Engineer: How does a helical minibinder hold on to a surface that mixes acidic side chains, aromatic rings and exposed loop backbone? The target is a bacterial Imm33-like domain-containing protein.

Target sequence: MEDSEVIRKQRTVCHRYSARFEPAAAGLKVGIARNVREGILPINGLRHPPAGNTTGWYIWAGEELSEDPDFFYPLHVEHLGEWCPEVLRFLGLPPGWRFLIAGDYEDAWEDQSLIDV

Starting binder: GLTPAEREHARQLYMVAEYLVRRLDRLAEAVEMTPAERRAREEAIAEWRRRKGGWEELSARERERIYRRLRDAVSALQAKLFQRVYPDWRAHLQ

Modelled complex:
């Protein structure tokens, strides 16, 4: 998927949910769980404020509730399409936002507790 | 009746709601809940159990509202777990 098409889809998602557009730079990192590649649904995302080399995004699958601090692995945004292309359209949502996808179903919403850390 | 597209959307949302109930049960075992959080969890699950038997007969708006109660209850408890595991998340992925 071309970068311009990804950006267009991100803007469409932001418009759909009445969120401002805050892109995640390709050279910054997300935290991603390996289980996103296991066919487990739903796929979940949440975005903390960016810091240093991170976008603030954390992405995982299913009902997994890990207390293991190594559950999330760092992955640069530019490689995310190889792991989990279906989340790319949500990455333009600003800090404080969450999303959930399951097949054709999607939802995104603001969770202020993500910012009040 | 629902159109085929409406039925599929309702089916997908039912599956997501069932997932959220299981997730909420797991979170309730993992974090300490305030009385307000406990009440919100109990009320969301009770409404789900009461309405799921007639799921396709609900309006789309009613189905979305029931899902959102579950979703919001999960989000609150999940934020607690995340903050406990990653108290300094800014340093975590550097």
């Amino acid at each position: 998927m071309e970068d311009s098409e990804v950006i267009r889809k991100q803007r469409t998602v932001c418009h759909r949910y009445s969120a401002r557009f805050e892109p995640a730079a390709a050279g910054l990192k997300v935290g991603i769980a390996r289980n996103v590649r296991e066919g487990i649904l739903p796929i979940n995302g949440l975005r903390h404020p960016p810091a240093g080399n991170t976008t603030g995004w954390y992405i995982w699958a299913g009902e997994e509730l890990s207390e293991d601090p190594d559950f999330f692995y760092p992955l640069h945004v530019e490689h995310l399409g190889e792991w989990c292309p279906e989340v790319l359209r949500f990455l333009g949502l600003p800090p404080g936002w969450r999303f959930l996808i399951a097949g054709d179903y999607e939802d995104a919403w603001e969770d202020q507790s993500l910012i009040d850390v | 009746g629902l159109t085929p597209a409406e039925r599929e959307h309702a089916r997908q949302l039912y599956m997501v709601a069932e997932y959220l109930v299981r997730r909420l049960d797991r979170l309730a075992e993992a974090v300490e809940m305030t009385p307000a959080e406990r009440r919100a969890r109990e009320e969301a699950i009770a409404e789900w159990r009461r309405r799921k038997g007639g799921w396709e007969e609900l309006s789309a708006r009613e189905r979305e509202r029931i899902y959102r109660r579950l979703r919001d209850a999960v989000s609150a408890l999940q934020a607690k777990l995340f903050q406990r595991v990653y108290p300094d998340w800014r340093a975590h992925l550097q």

Analyst: It has to bury nonpolar surface while finding partners for the polar groups it covers. Every structure and outcome here is predicted, not measured.

Engineer: Binder Leu27 has no stable target contact, while Tyr67 lies against target Asp107 and hydrogen-bonds to it. Is Leu27Met/Tyr67Gln beneficial?

Analyst: No, it is predicted to be detrimental. Met27 also lacks a stable contact, Gln67 bonds to target Tyr105 instead, and binder Gln78 loses its bond to target Arg98. Losing the tyrosine may matter, but the mutations are not separated here.

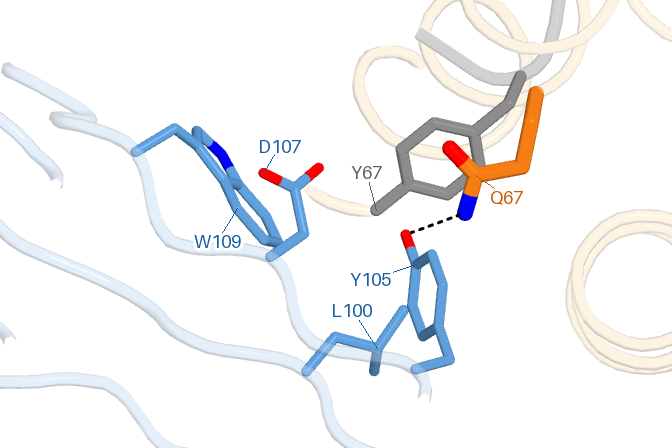
Tyr67Gln near target Tyr105 and Asp107, with the old side chain gray, the new one orange and target residues blue. Each close-up shows one of several predicted models, with close polar atoms joined by dashes; some don't hold up in repeat predictions, and the text doesn't count them.

Engineer: Estimate what Tyr67Val does alone, replacing that same partner of target Asp107.

Analyst: It likely impairs binding. Val67 only grazes target Tyr105. Neither valine nor glutamine keeps the Asp107 contact, which suggests that the ring's reach and its hydroxyl are useful.

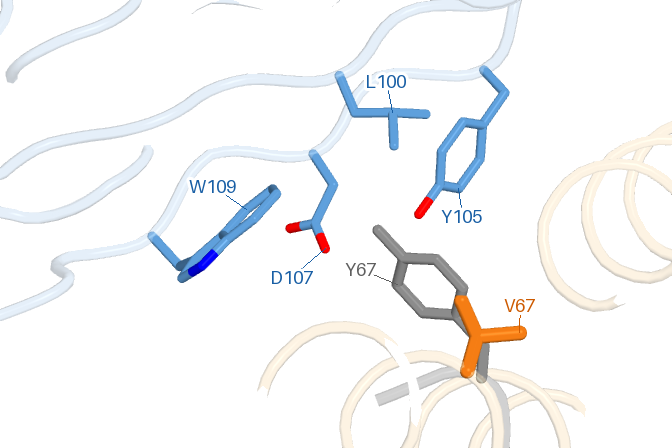
Tyr67Val near target Tyr105, Asp107 and Trp109.

Engineer: Binder Ser75 brushes target Arg98, Trp109 and Asp111. Leu93 nestles among target Gly31, Thr54, Tyr58 and Pro74, its backbone bonded to Lys29. Which way would Ser75Leu/Leu93Glu move binding?

Analyst: Sharply downward in the prediction, with no reliable placement of the binder. Burying a carboxylate in the leucine's largely nonpolar site is a plausible cause, though Leu75 may contribute.

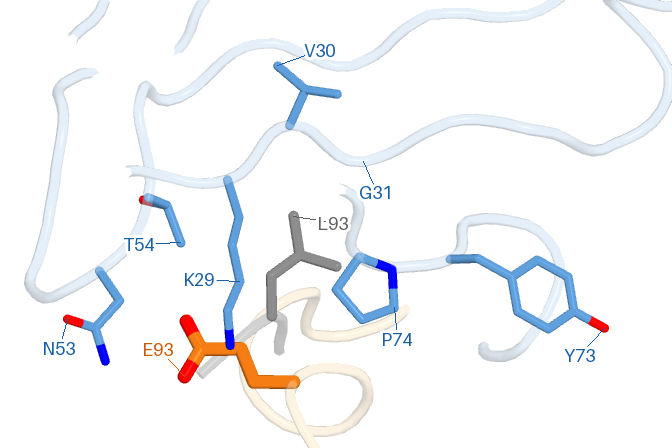
Leu93Glu laid onto the earlier design's pose, near target Gly31, Thr54 and Pro74.

Engineer: Binder Arg22 forms a salt bridge with target Glu63. Does Arg22Tyr help?

Analyst: No, it is computed to hurt. Tyr22 merely skims target Glu64, and a neutral ring probably cannot replace the charge pair on this acidic loop.

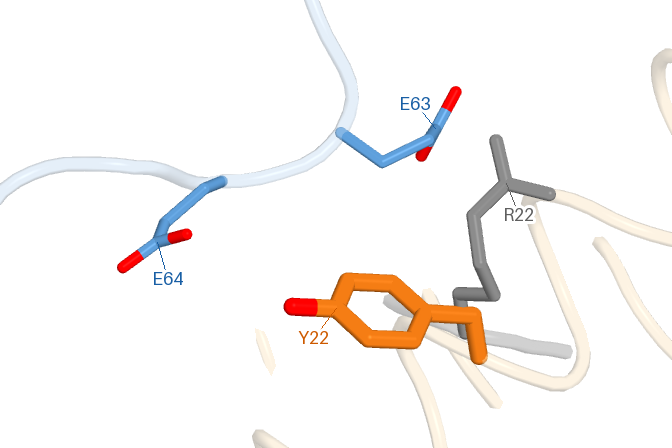
Arg22Tyr beside target Glu63 and Glu64.

Engineer: Binder Arg71 pairs with target Asp107 and rests on Trp109, while Leu81 touches target Leu65. What is your estimate for Arg71His/Leu81Gln?

Analyst: It likely impairs binding severely, and no dependable pose emerges. The shorter, mostly neutral histidine may lose the salt bridge, and glutamine may weaken a nonpolar contact.

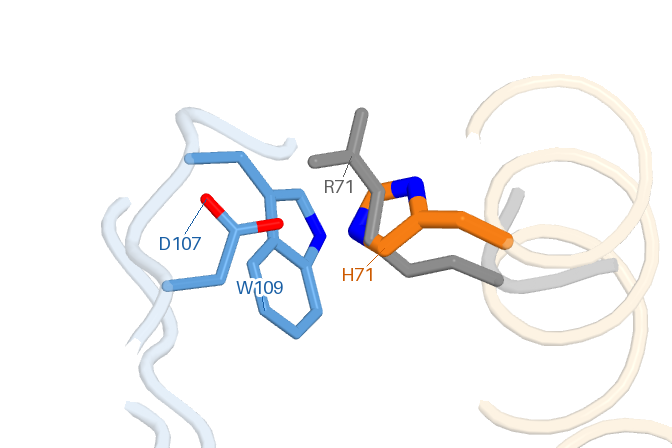
Arg71His beside target Asp107 and Trp109.

Engineer: In the binder's fourth helix, Trp89 touches target His48, Pro49 and Val117, and Arg90 touches target Ala51. Where does Trp89Pro/Arg90Asn take binding?

Analyst: Upward, by prediction, and this variant replaces the start as the running best. Pro89 sits against target His48 and Tyr58, with a backbone hydrogen bond to Tyr58. Asn90 fits along target Pro50, Ala51 and Thr54, bonding to Thr54 and the Pro49 backbone. Together, the smaller residues seem to match this loop more closely.

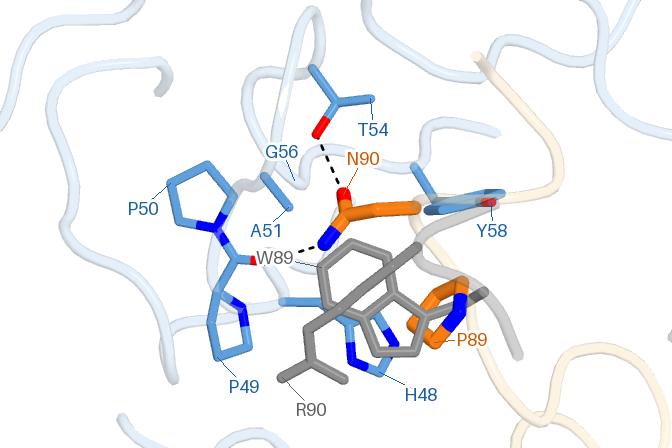
Trp89Pro/Arg90Asn near target His48, Pro49, Thr54 and Tyr58.

Engineer: Binder Gln83, in the third helix, scarcely reaches target Val117. Can Gln83Arg be regarded as beneficial?

Analyst: Yes, it is predicted to be, and it joins the running best. Arg83 only brushes target Ser113, so direct contacts don't explain the gain. Attraction to the target's nearby acidic residues is a possibility.

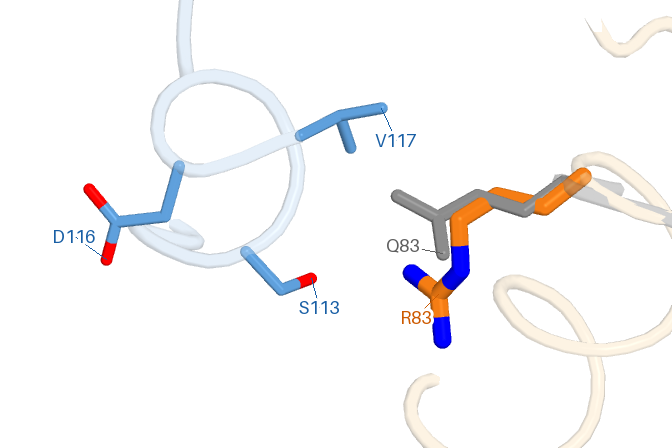
Gln83Arg near target Ser113, Asp116 and Val117.

Engineer: Binder Asn90 now bonds to target Pro49 and Thr54. Does Asn90Ala improve, impair or maintain binding?

Analyst: It likely impairs it. Ala90 touches only target Ala51, suggesting that the amide's hydrogen bonds and fit contribute in their own right.

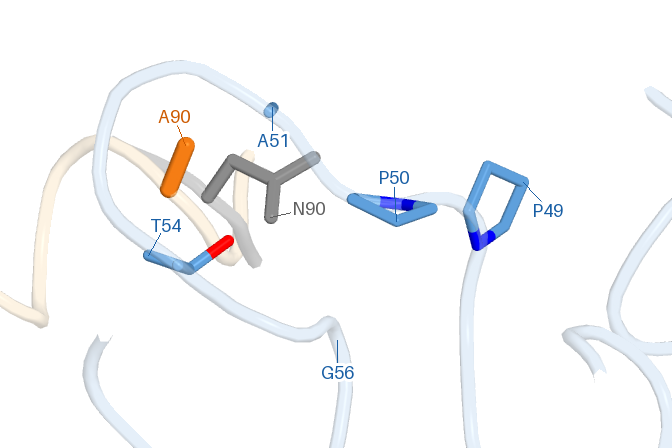
Asn90Ala near target Pro49, Ala51 and Thr54.

Engineer: Binder Glu64 grazes target Tyr105, and Val85 rests on target Glu67 and Pro69. In what direction would Glu64Phe/Val85Arg move binding?

Analyst: Downward, as modelled. Phe64 hardly engages the target, and Arg85 touches target Glu67 without a salt bridge while losing Pro69. Compact valine may suit that proline better, although either mutation could be responsible.

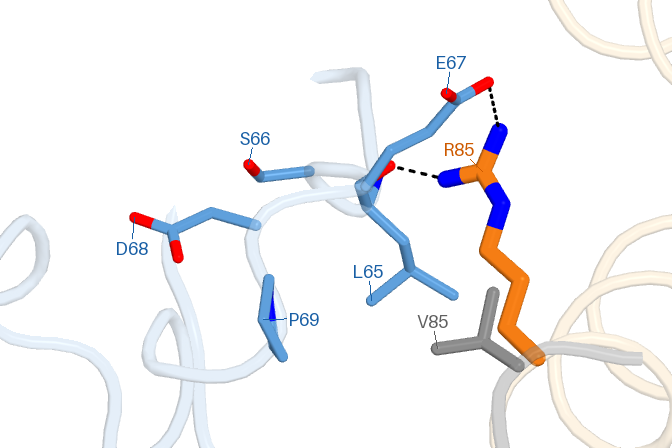
Val85Arg near target Glu67 and Pro69.

Engineer: Binder Arg83 skims target Ser113, and Leu93 now sits among target Val30, Gly31, Tyr58 and Pro74. Is Arg83Ala/Leu93Pro an advantage?

Analyst: No, it is predicted to be strongly detrimental. Ala83 has no lasting contact, and Pro93 keeps only target Tyr58. Proline probably underfills the site and may distort the helix, on top of the loss of Arg83.

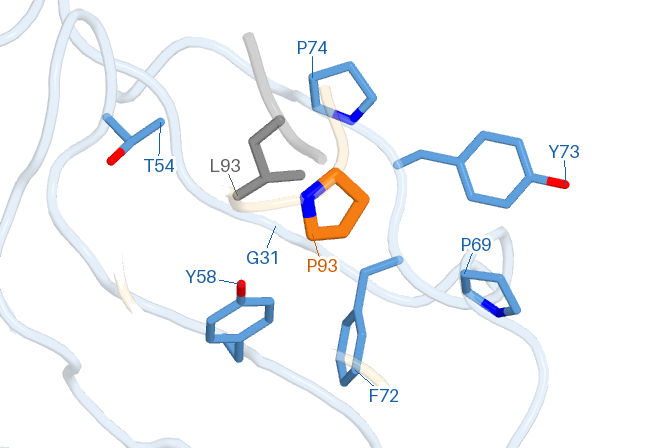
Leu93Pro near target Gly31, Tyr58 and Pro74.

Engineer: Binder Arg84 makes a salt bridge with target Glu67. Estimate the effect of Arg84Tyr.

Analyst: It likely impairs binding. Tyr84 finds no stable partner, so the missing charge pair is the probable cost.

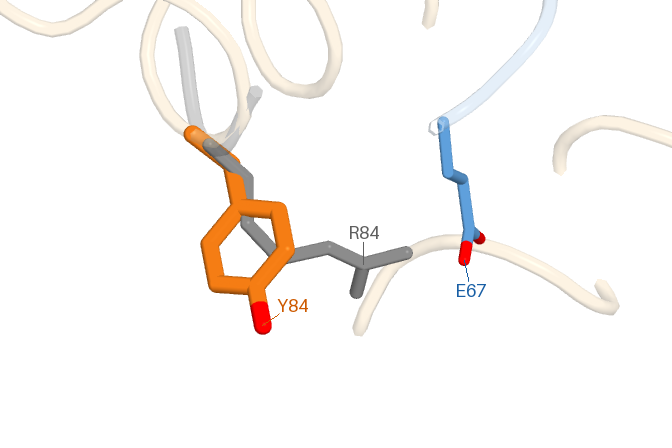
Arg84Tyr beside target Glu67.

Engineer: Return to binder Arg83, near target Ser113, and Leu93, in its nonpolar site. Which way does Arg83His/Leu93Ala go?

Analyst: Steeply downward in predicted binding. His83 makes no steady contact, and Ala93 reaches only target Thr54. A methyl group is probably too small for the site, though again position 83 changes too.

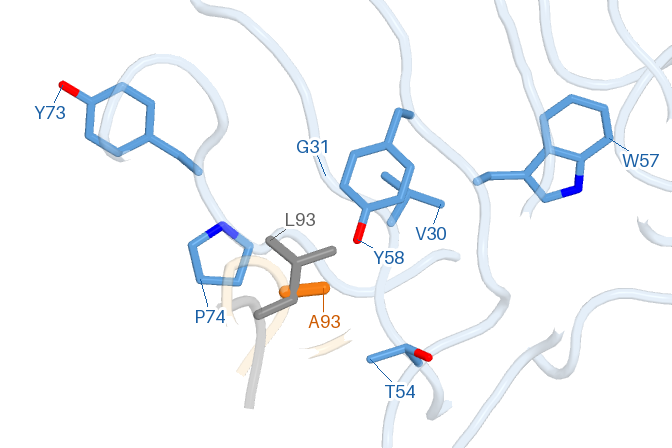
Leu93Ala near target Val30, Thr54, Tyr58 and Pro74.

Engineer: Binder Gln12 leans on target Tyr105, and Asn90 holds target Pro49 and Thr54. Is Gln12Arg/Asn90Ile beneficial?

Analyst: No, the computed loss is large. Arg12 keeps target Tyr105 and adds Ala102, while Ile90 retains only target Ala51. Like alanine, isoleucine cannot make the amide's hydrogen bonds, but the steeper drop could reflect either its branched bulk or Arg12.

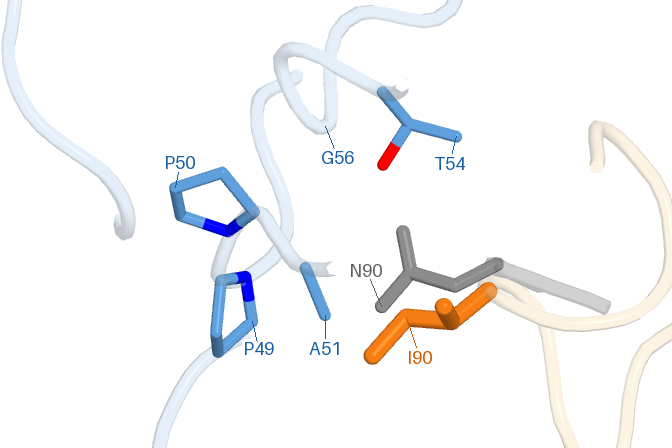
Asn90Ile near target Pro49, Ala51 and Thr54.

Engineer: With binder Glu64 just reaching target Tyr105 and Arg84 paired with target Glu67, what do you expect from Glu64Asp/Arg84Glu?

Analyst: It likely impairs binding. Neither new residue holds a contact. Glu84 puts a negative charge near target Glu67, and the outcome fits the salt bridge loss seen with tyrosine, though Asp64 may share the cost.

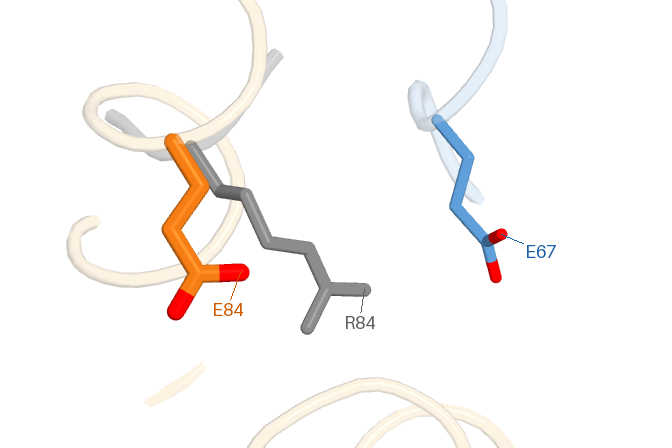
Arg84Glu beside target Glu67.

Engineer: Binder His92 hydrogen-bonds to the backbone of target Pro69 and Phe72. Where would His92Glu move binding?

Analyst: Downward, according to the prediction. Glu92 only brushes target Pro69, probably because a carboxylate cannot donate hydrogen bonds to backbone carbonyls as histidine can.

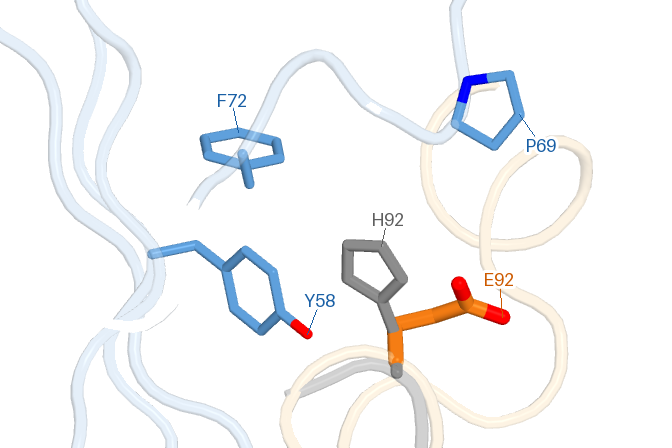
His92Glu near target Tyr58, Pro69 and Phe72.

Engineer: Binder Leu27, in the first helix, has no persistent target contact. Does Leu27Phe help?

Analyst: No, it is predicted to be detrimental. Phe27 has no persistent contact either, and the scattered changes elsewhere offer no clear explanation.

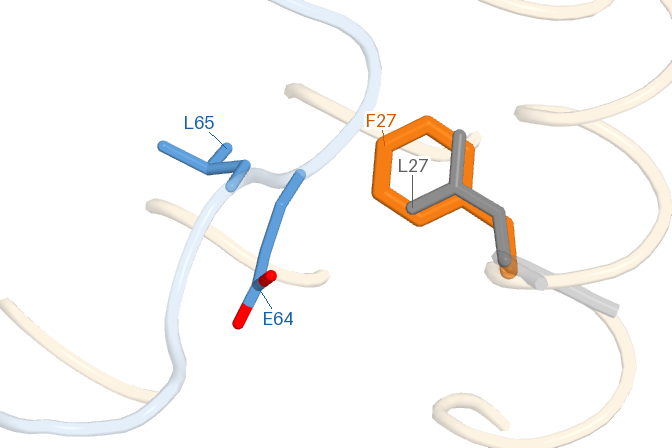
Leu27Phe near target Glu64 and Leu65.

Engineer: Binder Arg71 still pairs with target Asp107 and lies on Trp109. Estimate the effect of Arg71Leu.

Analyst: It likely impairs binding greatly. Leu71 keeps the Trp109 contact but loses the salt bridge, and binder Arg68 pairs with target Asp107 instead. This suggests that the charge is needed at position 71 specifically.

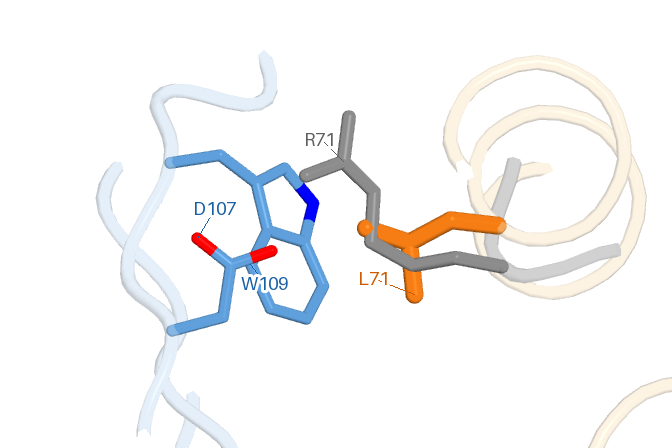
Arg71Leu beside target Asp107 and Trp109.

Engineer: Binder Arg23 lies against target Glu63 and bonds to the backbone of Gly62 and Glu63. Ala79 scarcely reaches target Arg98 and Ser113. Which way would Arg23Met/Ala79Met move binding?

Analyst: Strongly upward in the prediction, making this the running best. Met23 settles against target Pro42 and Glu63, and Met79 reaches target Leu114. Added nonpolar contact may help, as may removing a positive charge that sits near target Arg98 in the starting design. Neither mutation can take the credit alone.

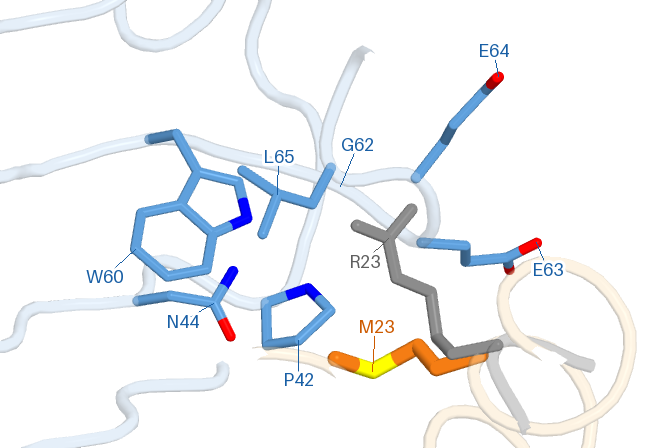
Arg23Met near target Pro42, Gly62 and Glu63.

Engineer: Binder Met23 now touches target Pro42 and Glu63, and Arg26 touches target Glu64. Is Met23Gln/Arg26Tyr beneficial?

Analyst: No, it is predicted to be inconsequential, so the running best stays. Gln23 trades target Pro42 for a bond to the Gly62 backbone. Tyr26 covers target Glu64 and Leu65, bonding to the latter's backbone. These gains may offset a loss, or position 23 may simply accept either neutral side chain.

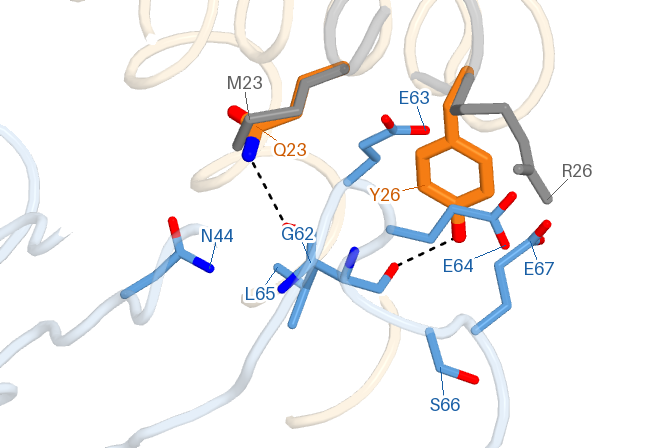
Met23Gln/Arg26Tyr near target Gly62, Glu63, Glu64 and Leu65.

Engineer: Which design ranks highest overall?

Analyst: The one carrying Arg23Met/Ala79Met/Gln83Arg/Trp89Pro/Arg90Asn. Its predicted binding is far better than the start's, and its interface is modelled with confidence.

Its sequence: GLTPAEREHARQLYMVAEYLVRMLDRLAEAVEMTPAERRAREEAIAEWRRRKGGWEELSARERERIYRRLRDAVSALQMKLFRRVYPDPNAHLQ

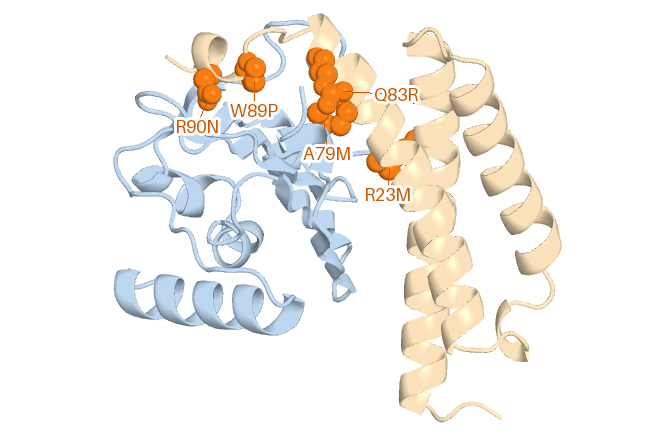
The final complex, with the target pale blue, the binder pale orange and side chains that differ from the start as orange spheres.

Engineer: What does this target want from a binder?

Analyst: The predictions favor arginines at binder positions 22, 71 and 84, facing target Glu63, Asp107 and Glu67 respectively, with 71 the most sensitive. They also favor Arg83, for less clear reasons. Hydrogen-bond donors suit three sites: binder Tyr67 at target Asp107, Asn90 at target Pro49 and Thr54, and His92 at the target's Phe72 backbone.

For packing, they favor binder Leu93 between target Val30, Tyr58 and Pro74, Pro89 alongside Asn90, and methionines at 23 and 79, although all that evidence comes from paired mutations. Glutamine also serves at 23 when Tyr26 accompanies it.

They argue against neutralizing or reversing the salt bridges, replacing those donors with nonpolar or acidic side chains, putting phenylalanine at 27 and, probably, shrinking or charging position 93.